Mutations in a minibinder against a bacterial DUF1330 domain-containing protein

The target is a bacterial DUF1330 domain-containing protein.

Target sequence: MAAYAIGRLQMRDPSWLAEYGPKTAALVEKHGGKYVVRGGAMERLEGEGDLPSVVVVLEFPSMEQAKAWYNDPEYEPMIKLRQGGSDLDLVLVEGL

Starting binder sequence: DDLVEDLLEVLEDLRELAKEFGEDAEDYFEENEDDLVELLLSDPSLRSIFDFYDFFMELYDKAEKSGASEEQLEELTELMKEFFSLYHKLLHQ

Folding the sequences together gives this model.
Amino acid sequence: MAAYAIGRLQMRDPSWLAEYGPKTAALVEKHGGKYVVRGGAMERLEGEGDLPSVVVVLEFPSMEQAKAWYNDPEYEPMIKLRQGGSDLDLVLVEGL
Amino acid sequence: DDLVEDLLEVLEDLRELAKEFGEDAEDYFEENEDDLVELLLSDPSLRSIFDFYDFFMELYDKAEKSGASEEQLEELTELMKEFFSLYHKLLHQ
Repeated sequence: MAAYAIGRLQMRDPSWLAEYGPKTAALVEKHGGKYVVRGGAMERLEGEGDLPSVVVVLEFPSMEQAKAWYNDPEYEPMIKLRQGGSDLDLVLVEGL
Repeated sequence: DDLVEDLLEVLEDLRELAKEFGEDAEDYFEENEDDLVELLLSDPSLRSIFDFYDFFMELYDKAEKSGASEEQLEELTELMKEFFSLYHKLLHQ
């Protein structure tokens, strides 16, 4: 069962992206994942409130690999870097 | 005005650096440069930052696959860090 990490990110300061991008991409690949959505164009179909700055969707082969990715010690400094410049709601869900 | 000129200068520095990464990276830059400049000049936003980010990530991937040194990749990263910092200032003026 594939697993999906779905993020709604509010960007406060984009400067962290340059360092975060390559290192996080390598970590996602290390755990067999891939980006399915990364900042694509958004359209509101229904609902209220502010849209996030970006939506991110990662696909992993399993919930176990997705959790291994998130808990990788090499990711921790990148999590802190990201949190310094953004607010993220991130959930992990199992696919069909 | 001054921030836009600074941003365009960083894009030119990236273009010069892309030449060091080989034809795939240089061609990628040339194919996208006009669209990036248009995006920069038309309606900059935090949402559009990810168009620049996707460009950066693909350029980085092409440089890496072409055998760019760690020093060259760090130089690319520093230029994109400068770009995002200036872009952020542009959005808040």

All structures and outcomes here come from computing and comparing predicted interfaces, not from measurement.

1. The first candidate carries R47Q and D54N in binder helix 3, and M80K and F84I in helix 4. In the starting design, D54 forms a salt bridge with target R38, and F84 rests on target P14, L17 and A18. R47 grazes target M42 and S53, and M80 grazes target A18. Upon mutation, the complex is predicted to form far less readily, so the starting design remains the incumbent. No reliable binding pose emerges. Losing an aromatic ring and adding a charge beside a nonpolar patch may be responsible, but no mutation is tested alone.

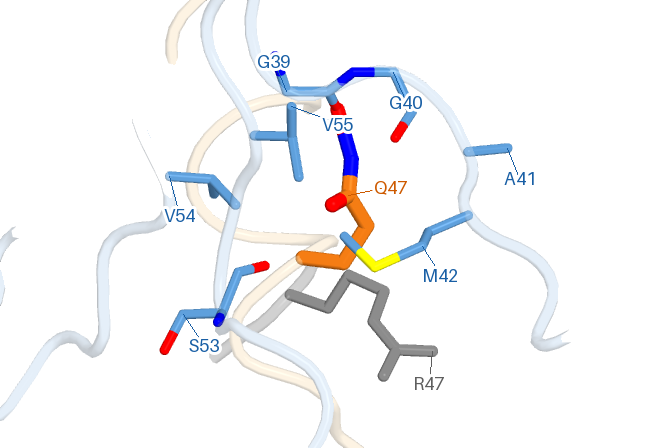
R47Q beside target G39, M42 and S53, with the old side chain gray, the new one orange and target residues blue. Only one of the repeated predictions is pictured each time, with dashes for its possible hydrogen bonds; the text follows the consensus of the predictions, so the two can differ.

2. This candidate combines L46V, Y53E, F84G and S85R. Y53, in helix 3, lies against target L17, G21 and R38, while F84 covers target P14, L17 and A18. L46 and S85 only brush target M11 and S15, respectively. Predicted binding moves sharply downward relative to the incumbent, which stays. The binder cannot be placed with confidence, plausibly because both rings are removed from the hydrophobic surface around target L17.

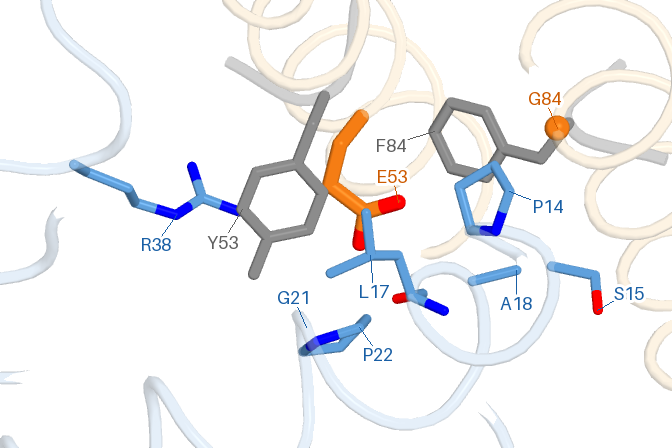
Y53E and F84G with target P14, L17, A18, G21 and R38.

3. The mutations are L41E, L46E, Y60H and L86A. Y60, in helix 3, sits on target P22, and L46 grazes target M11. L41 in helix 2 and L86 in helix 4 have no stable target partner. The mutant's predicted binding is enhanced, and it becomes the incumbent. H60 still meets target P22, while the other new residues make no steady contact. Elsewhere, M80 engages target A18 and K81 reaches target S15, but F56 leaves target A18 and P22. These shifts do not clearly explain the gain.

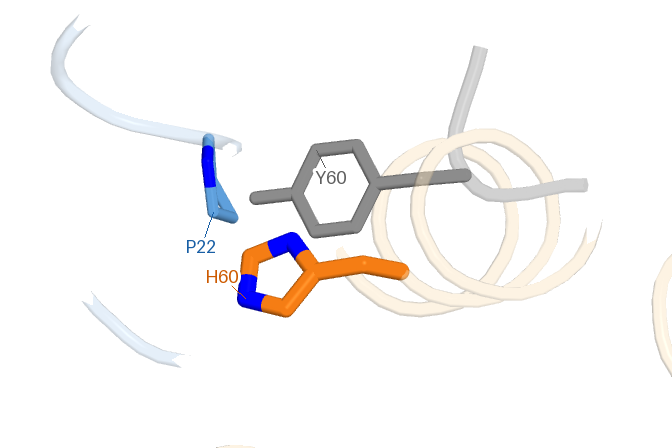
Y60H next to target P22.

4. M80R, K81E, F84H and S85Y all fall in helix 4. M80 contacts target A18, and K81 lies along target S15 and A18 while pairing with target E19. F84 covers target P14, L17 and A18, and S85 skims target D13 and P14. The set amounts to a large downgrade to predicted binding and is dropped. No dependable pose results. E81 would probably repel target E19, and R80 and H84 would bring polar groups onto a nonpolar surface.

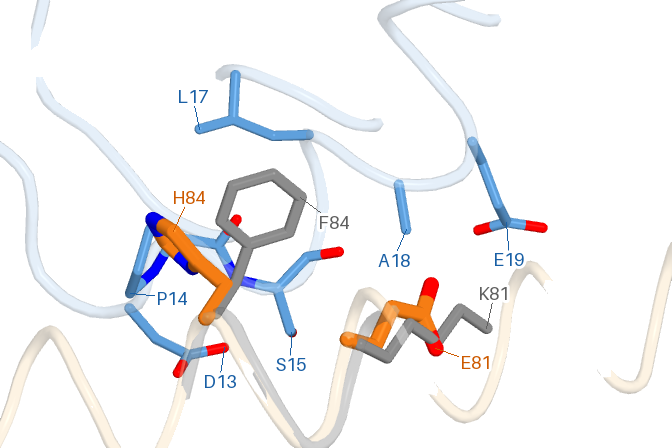
F84H and K81E, with the variant laid onto the earlier design's pose, near target P14, L17, A18 and E19.

5. This candidate carries Y53T, T77W, S85R and H88W. Y53 spans target L17, G21 and R38. In helix 4, T77 meets target A18, H88 meets target P14, and S85 skims target D13 and P14. Upon these mutations, the modelled complex forms far less readily, and the incumbent stands. W77 reaches target A18 and E19, R85 forms a salt bridge with target D13, and W88 covers target M11, P14, S53 and V54. However, T53 touches only target P22, and binder M57, H60 and K81 lose contacts. Additions at the edge apparently cannot offset disrupted packing at the centre.

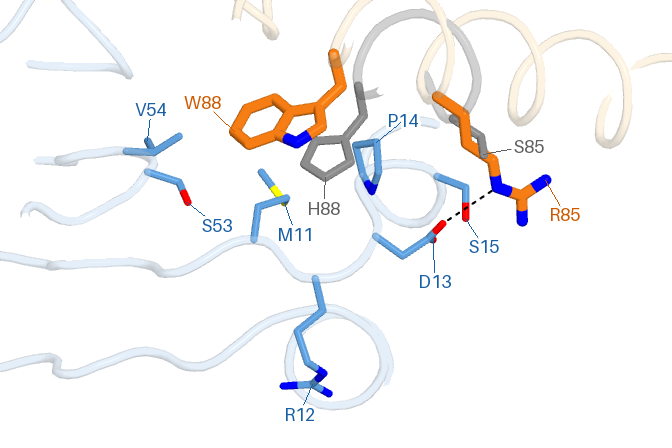
H88W and S85R with target M11, D13, P14, S53 and V54.

6. The mutations are F50W, D54Y, K81L and H88R. F50, in helix 3, nestles among target L17, R38, G39 and V54. D54 and K81 form salt bridges with target R38 and E19, respectively, and H88 rests on target P14. Computed binding moves steeply downward, and nothing is carried forward. The predictions give no trustworthy pose. Larger rings at binder positions 50 and 54 may crowd the region around target R38, and neither original salt bridge can survive.

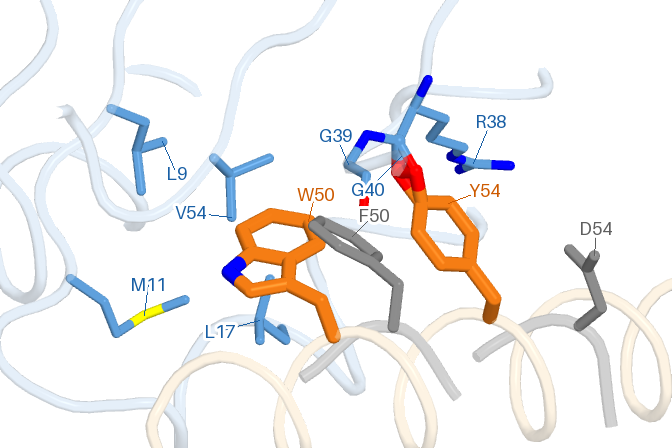
F50W and D54Y near target M11, L17, R38, G39 and V54.

7. This candidate joins E38D in binder helix 2 with R47Q and D54N. Of the old residues, only D54 has a steady contact, its salt bridge with target R38. The mutant shows enhanced predicted binding and becomes the incumbent. Q47 hydrogen-bonds to the backbone of target G39, and N54 to both the backbone and side chain of target R38. E46 gains a hydrogen bond to target S53 and F56 returns to target A18 and P22, although binder F50, M80 and K81 shed some packing. Amides can both donate and accept hydrogen bonds, which probably suits this exposed target backbone. Candidate 1 also contains R47Q and D54N, so its decline more likely reflects M80K or F84I, though the background differs.

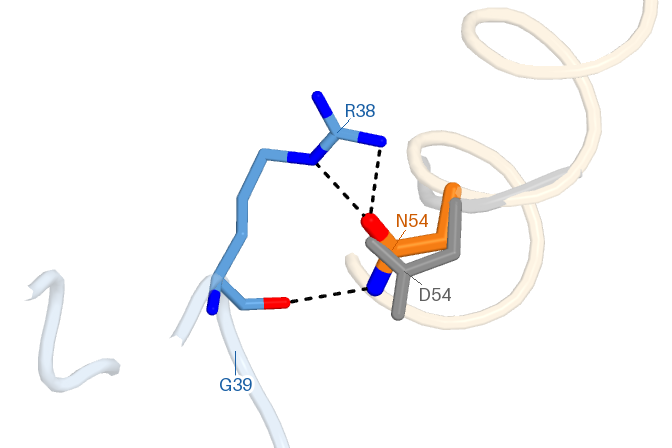
D54N beside target R38 and G39, with the old binder laid onto the new pose.

8. I49A, F56M and M57V alter helix 3. I49 touches target P14, F56 lies on target A18 and P22, and M57 stretches across target G21, P22 and R38. Together they are a large downgrade to modelled binding, and the incumbent is kept. A49 and M56 have no stable partner, V57 retains only target G21 and R38, and T77 leaves target A18. Binder N54 and M80 gain packing, but the smaller side chains probably leave the interface underfilled.

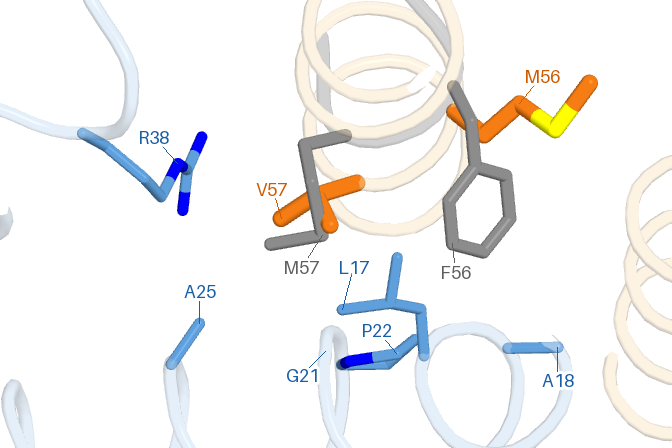
M57V and F56M with target A18, G21, P22 and R38.

9. This candidate carries Q47H, I49L, F50H and F84V. Q47 bonds to the target G39 backbone, and I49 touches target P14. F50 now sits against target M11, S53 and V54, and F84 against target P14, L17 and A18. Upon mutation, the complex is expected to form far less readily, so the set is discarded. H47 rests on target G40 and A41 without the hydrogen bond, L49 disengages, H50 contacts target G39 and V54, and V84 keeps only target P14. E46 also loses its bond to target S53. Reduced hydrophobic coverage and lost hydrogen bonds are both likely contributors.

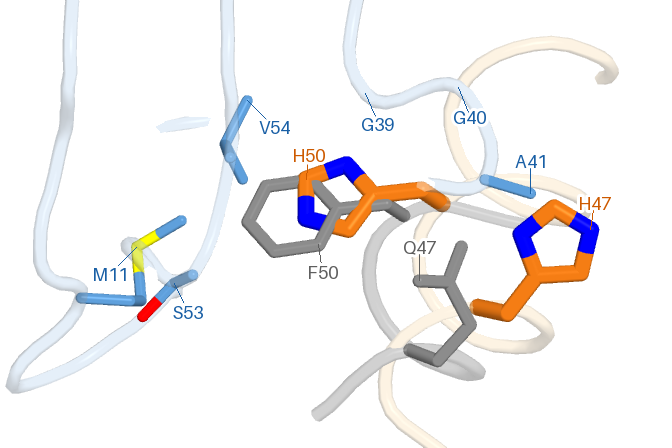
F50H and Q47H with target M11, G39, G40, A41 and V54.

10. The mutations are I49L, T77V, K81H and H88W. I49 contacts target P14, T77 and K81 contact target A18, and H88 contacts target D13 and P14. K81 also pairs with target E19. Predicted binding moves upward, making this the incumbent. W88 spreads over target M11, R12, D13 and P14, and V77 keeps target A18, while L49 and H81 make only glancing contact. M80 gains target A18 and P22 as F56 releases them, F84 leaves target P14, and D61 approaches the like-charged target E29. The broad indole of W88 may outweigh the lost salt bridge. Candidate 5 shares H88W, however, so any benefit seems to depend on the rest of the interface.

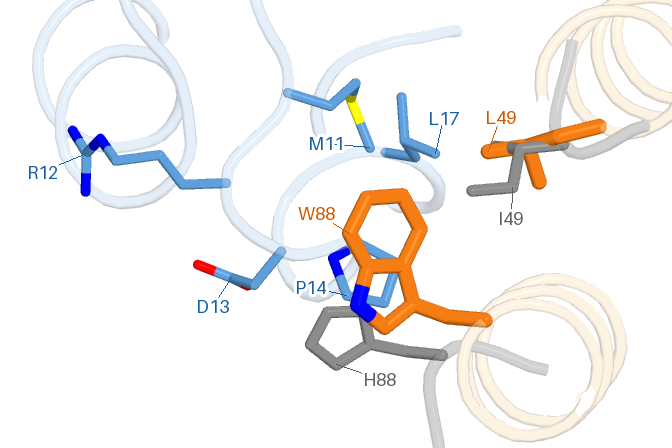
H88W and I49L with target M11, R12, D13, P14 and L17.

11. This candidate combines Q47I, H60F, M80G and F84Y. Q47 bonds to target G39 and touches target A41. H60 meets target P22, M80 meets target A18 and P22, and F84 meets target L17 and A18. The mutant's computed binding is greatly diminished, and the incumbent holds. F60 and Y84 keep their predecessors' contacts, and Y84 adds target P14. In contrast, I47 disengages, G80 scarcely reaches target A18, and E46 loses its bond to target S53. The missing hydrogen bonds and methionine are likelier causes than the ring exchanges.

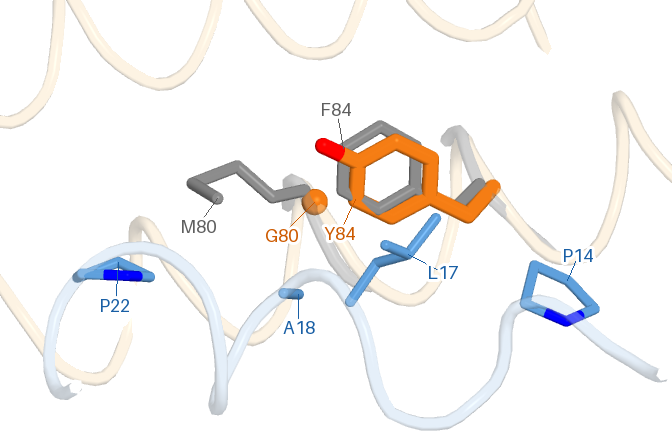
F84Y and M80G near target P14, L17, A18 and P22.

12. The mutations are V37I, L49M, E64V and S85T. V37 in helix 2 and E64 in helix 3 lack steady target contacts. L49 brushes target M11 and L17, and S85 brushes target P14. The set is roughly neutral for predicted binding and is not adopted. M49 settles against target M11, T85 still brushes target P14, and I37 and V64 remain unengaged. Binder Y53, M80 and F84 lose some packing. The mutated positions appear peripheral enough to tolerate these changes.

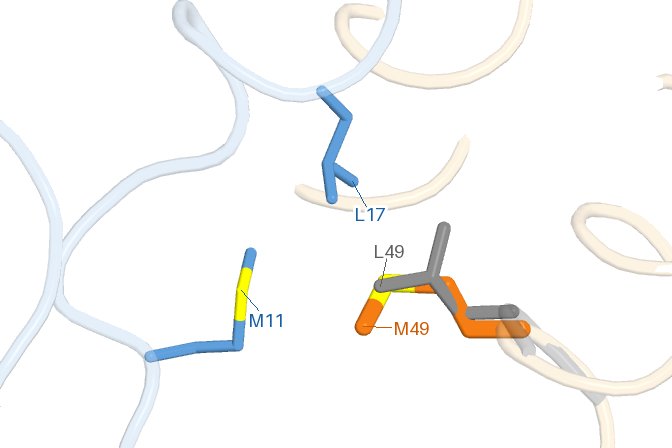
L49M beside target M11 and L17.

13. This candidate carries M57P, K65Q and F84N. M57 spans target G21, P22 and R38, K65 in helix 3 forms a salt bridge with target E29, and F84 covers target L17 and A18. Upon these mutations, the predicted complex forms far less readily, and the incumbent remains. P57 keeps only target R38, N84 touches only target P14, and Q65 has no partner. The hydrogen bonds from binder E46 and Q47 also vanish. Proline may distort helix 3, compounding the loss of hydrophobic contact and charge pairing.

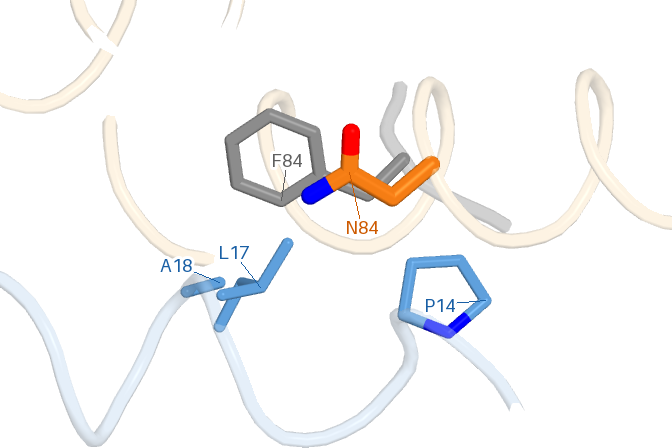
F84N with target P14, L17 and A18.

14. E46Q, Q47N, L49V and N54E all lie in helix 3. E46, Q47 and N54 hydrogen-bond to target S53, G39 and R38, respectively, while L49 grazes target M11 and L17. Modelled binding moves far downward, and the mutations are dropped. Q46 and V49 make only faint contact, and N47 makes none that persists. E54 forms a salt bridge with target R38 but lacks the backbone bond. In line with candidate 7, side-chain reach and backbone hydrogen bonding seem to matter more here than charge pairing.

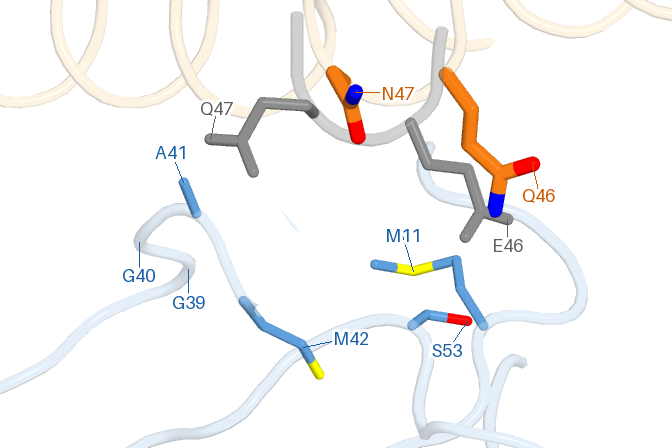
E46Q and Q47N near target G39, A41 and S53.

15. The mutations are Y53E, K65R, V77A and F84V. Y53 lies on target L17, G21 and R38, and K65 pairs with target E29. V77 meets target A18, and F84 meets target L17 and A18. The mutant's predicted binding is strongly diminished, leaving the incumbent in place. E53 retains only target L17, A77 hardly reaches target A18, and V84 contacts target P14 and L17. R65 loses the salt bridge despite keeping its charge. As in candidate 2, removal of the aromatic rings is a plausible cause.

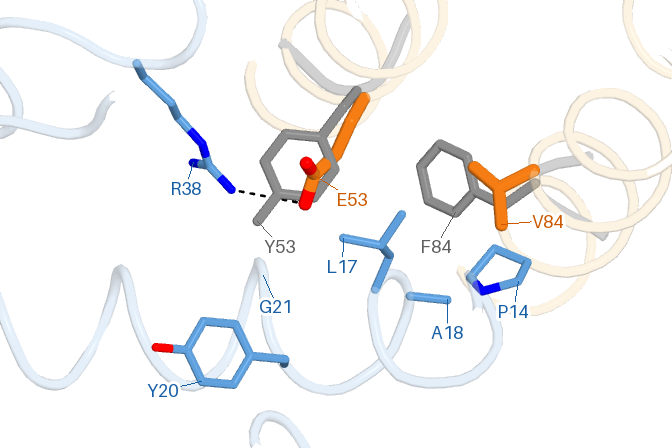
Y53E and F84V with target P14, L17, A18, G21 and R38.

16. This candidate combines N54K, M57Q and K65S. N54 hydrogen-bonds to target R38, M57 covers target G21, P22 and R38, and K65 pairs with target E29. The combination is a large downgrade to expected binding and is not kept. K54 only skims target R38, G39 and G40, Q57 retains just target R38, and S65 disengages. Y53 gains a hydrogen bond to target R38, and L49 and F84 reach target P14. These gains are probably outweighed by repulsion between K54 and target R38, together with the lost packing and salt bridge.

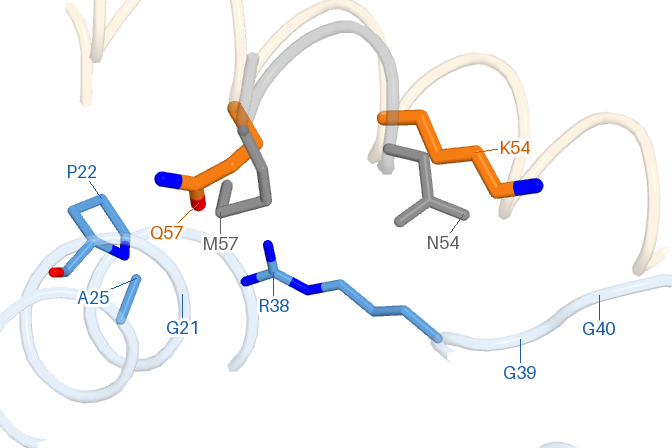
M57Q and N54K with target G21, P22, R38, G39 and G40.

The best design overall is candidate 10, whose interface is confidently modelled and whose predicted binding is far better than that of the start. It carries L41E, L46E, Y60H and L86A from candidate 3, E38D, R47Q and D54N from candidate 7, and its own I49L, T77V, K81H and H88W.

Final binder sequence: DDLVEDLLEVLEDLRELAKEFGEDAEDYFEENEDDLVDLLESDPSEQSLFDFYNFFMELHDKAEKSGASEEQLEELVELMHEFFSAYWKLLHQ

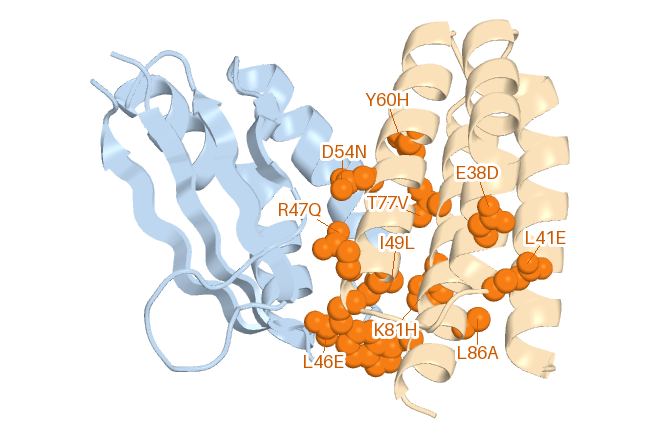
The whole final complex, with the target pale blue, the binder pale orange and side chains that differ from the start shown as orange spheres.

Against this target, the predictions favor a broad hydrophobic face on binder helices 3 and 4. Its core is F50 against target M11 and V54, Y53 and F84 around target L17, and the long side chain of M57 across target G21 and P22. Nonpolar V77 and M80 cover target A18, the H60 ring meets target P22, and the large W88 ring lies along target residues 11 to 14. Beside this face, the predictions favor polar groups of suitable length: E46 for target S53, the amides Q47 and N54 for the target backbone at G39 and R38, and K65 for target E29.

The predictions disfavor shrinking the core side chains or making them polar, placing proline within helix 3, replacing the glutamine at binder position 47, and putting a charged or bulky residue at binder position 54. Every candidate that replaces binder F50, Y53, M57 or F84 fares far worse, even when it adds contacts elsewhere. Because the mutations always come in groups, each preference at a single position remains an inference.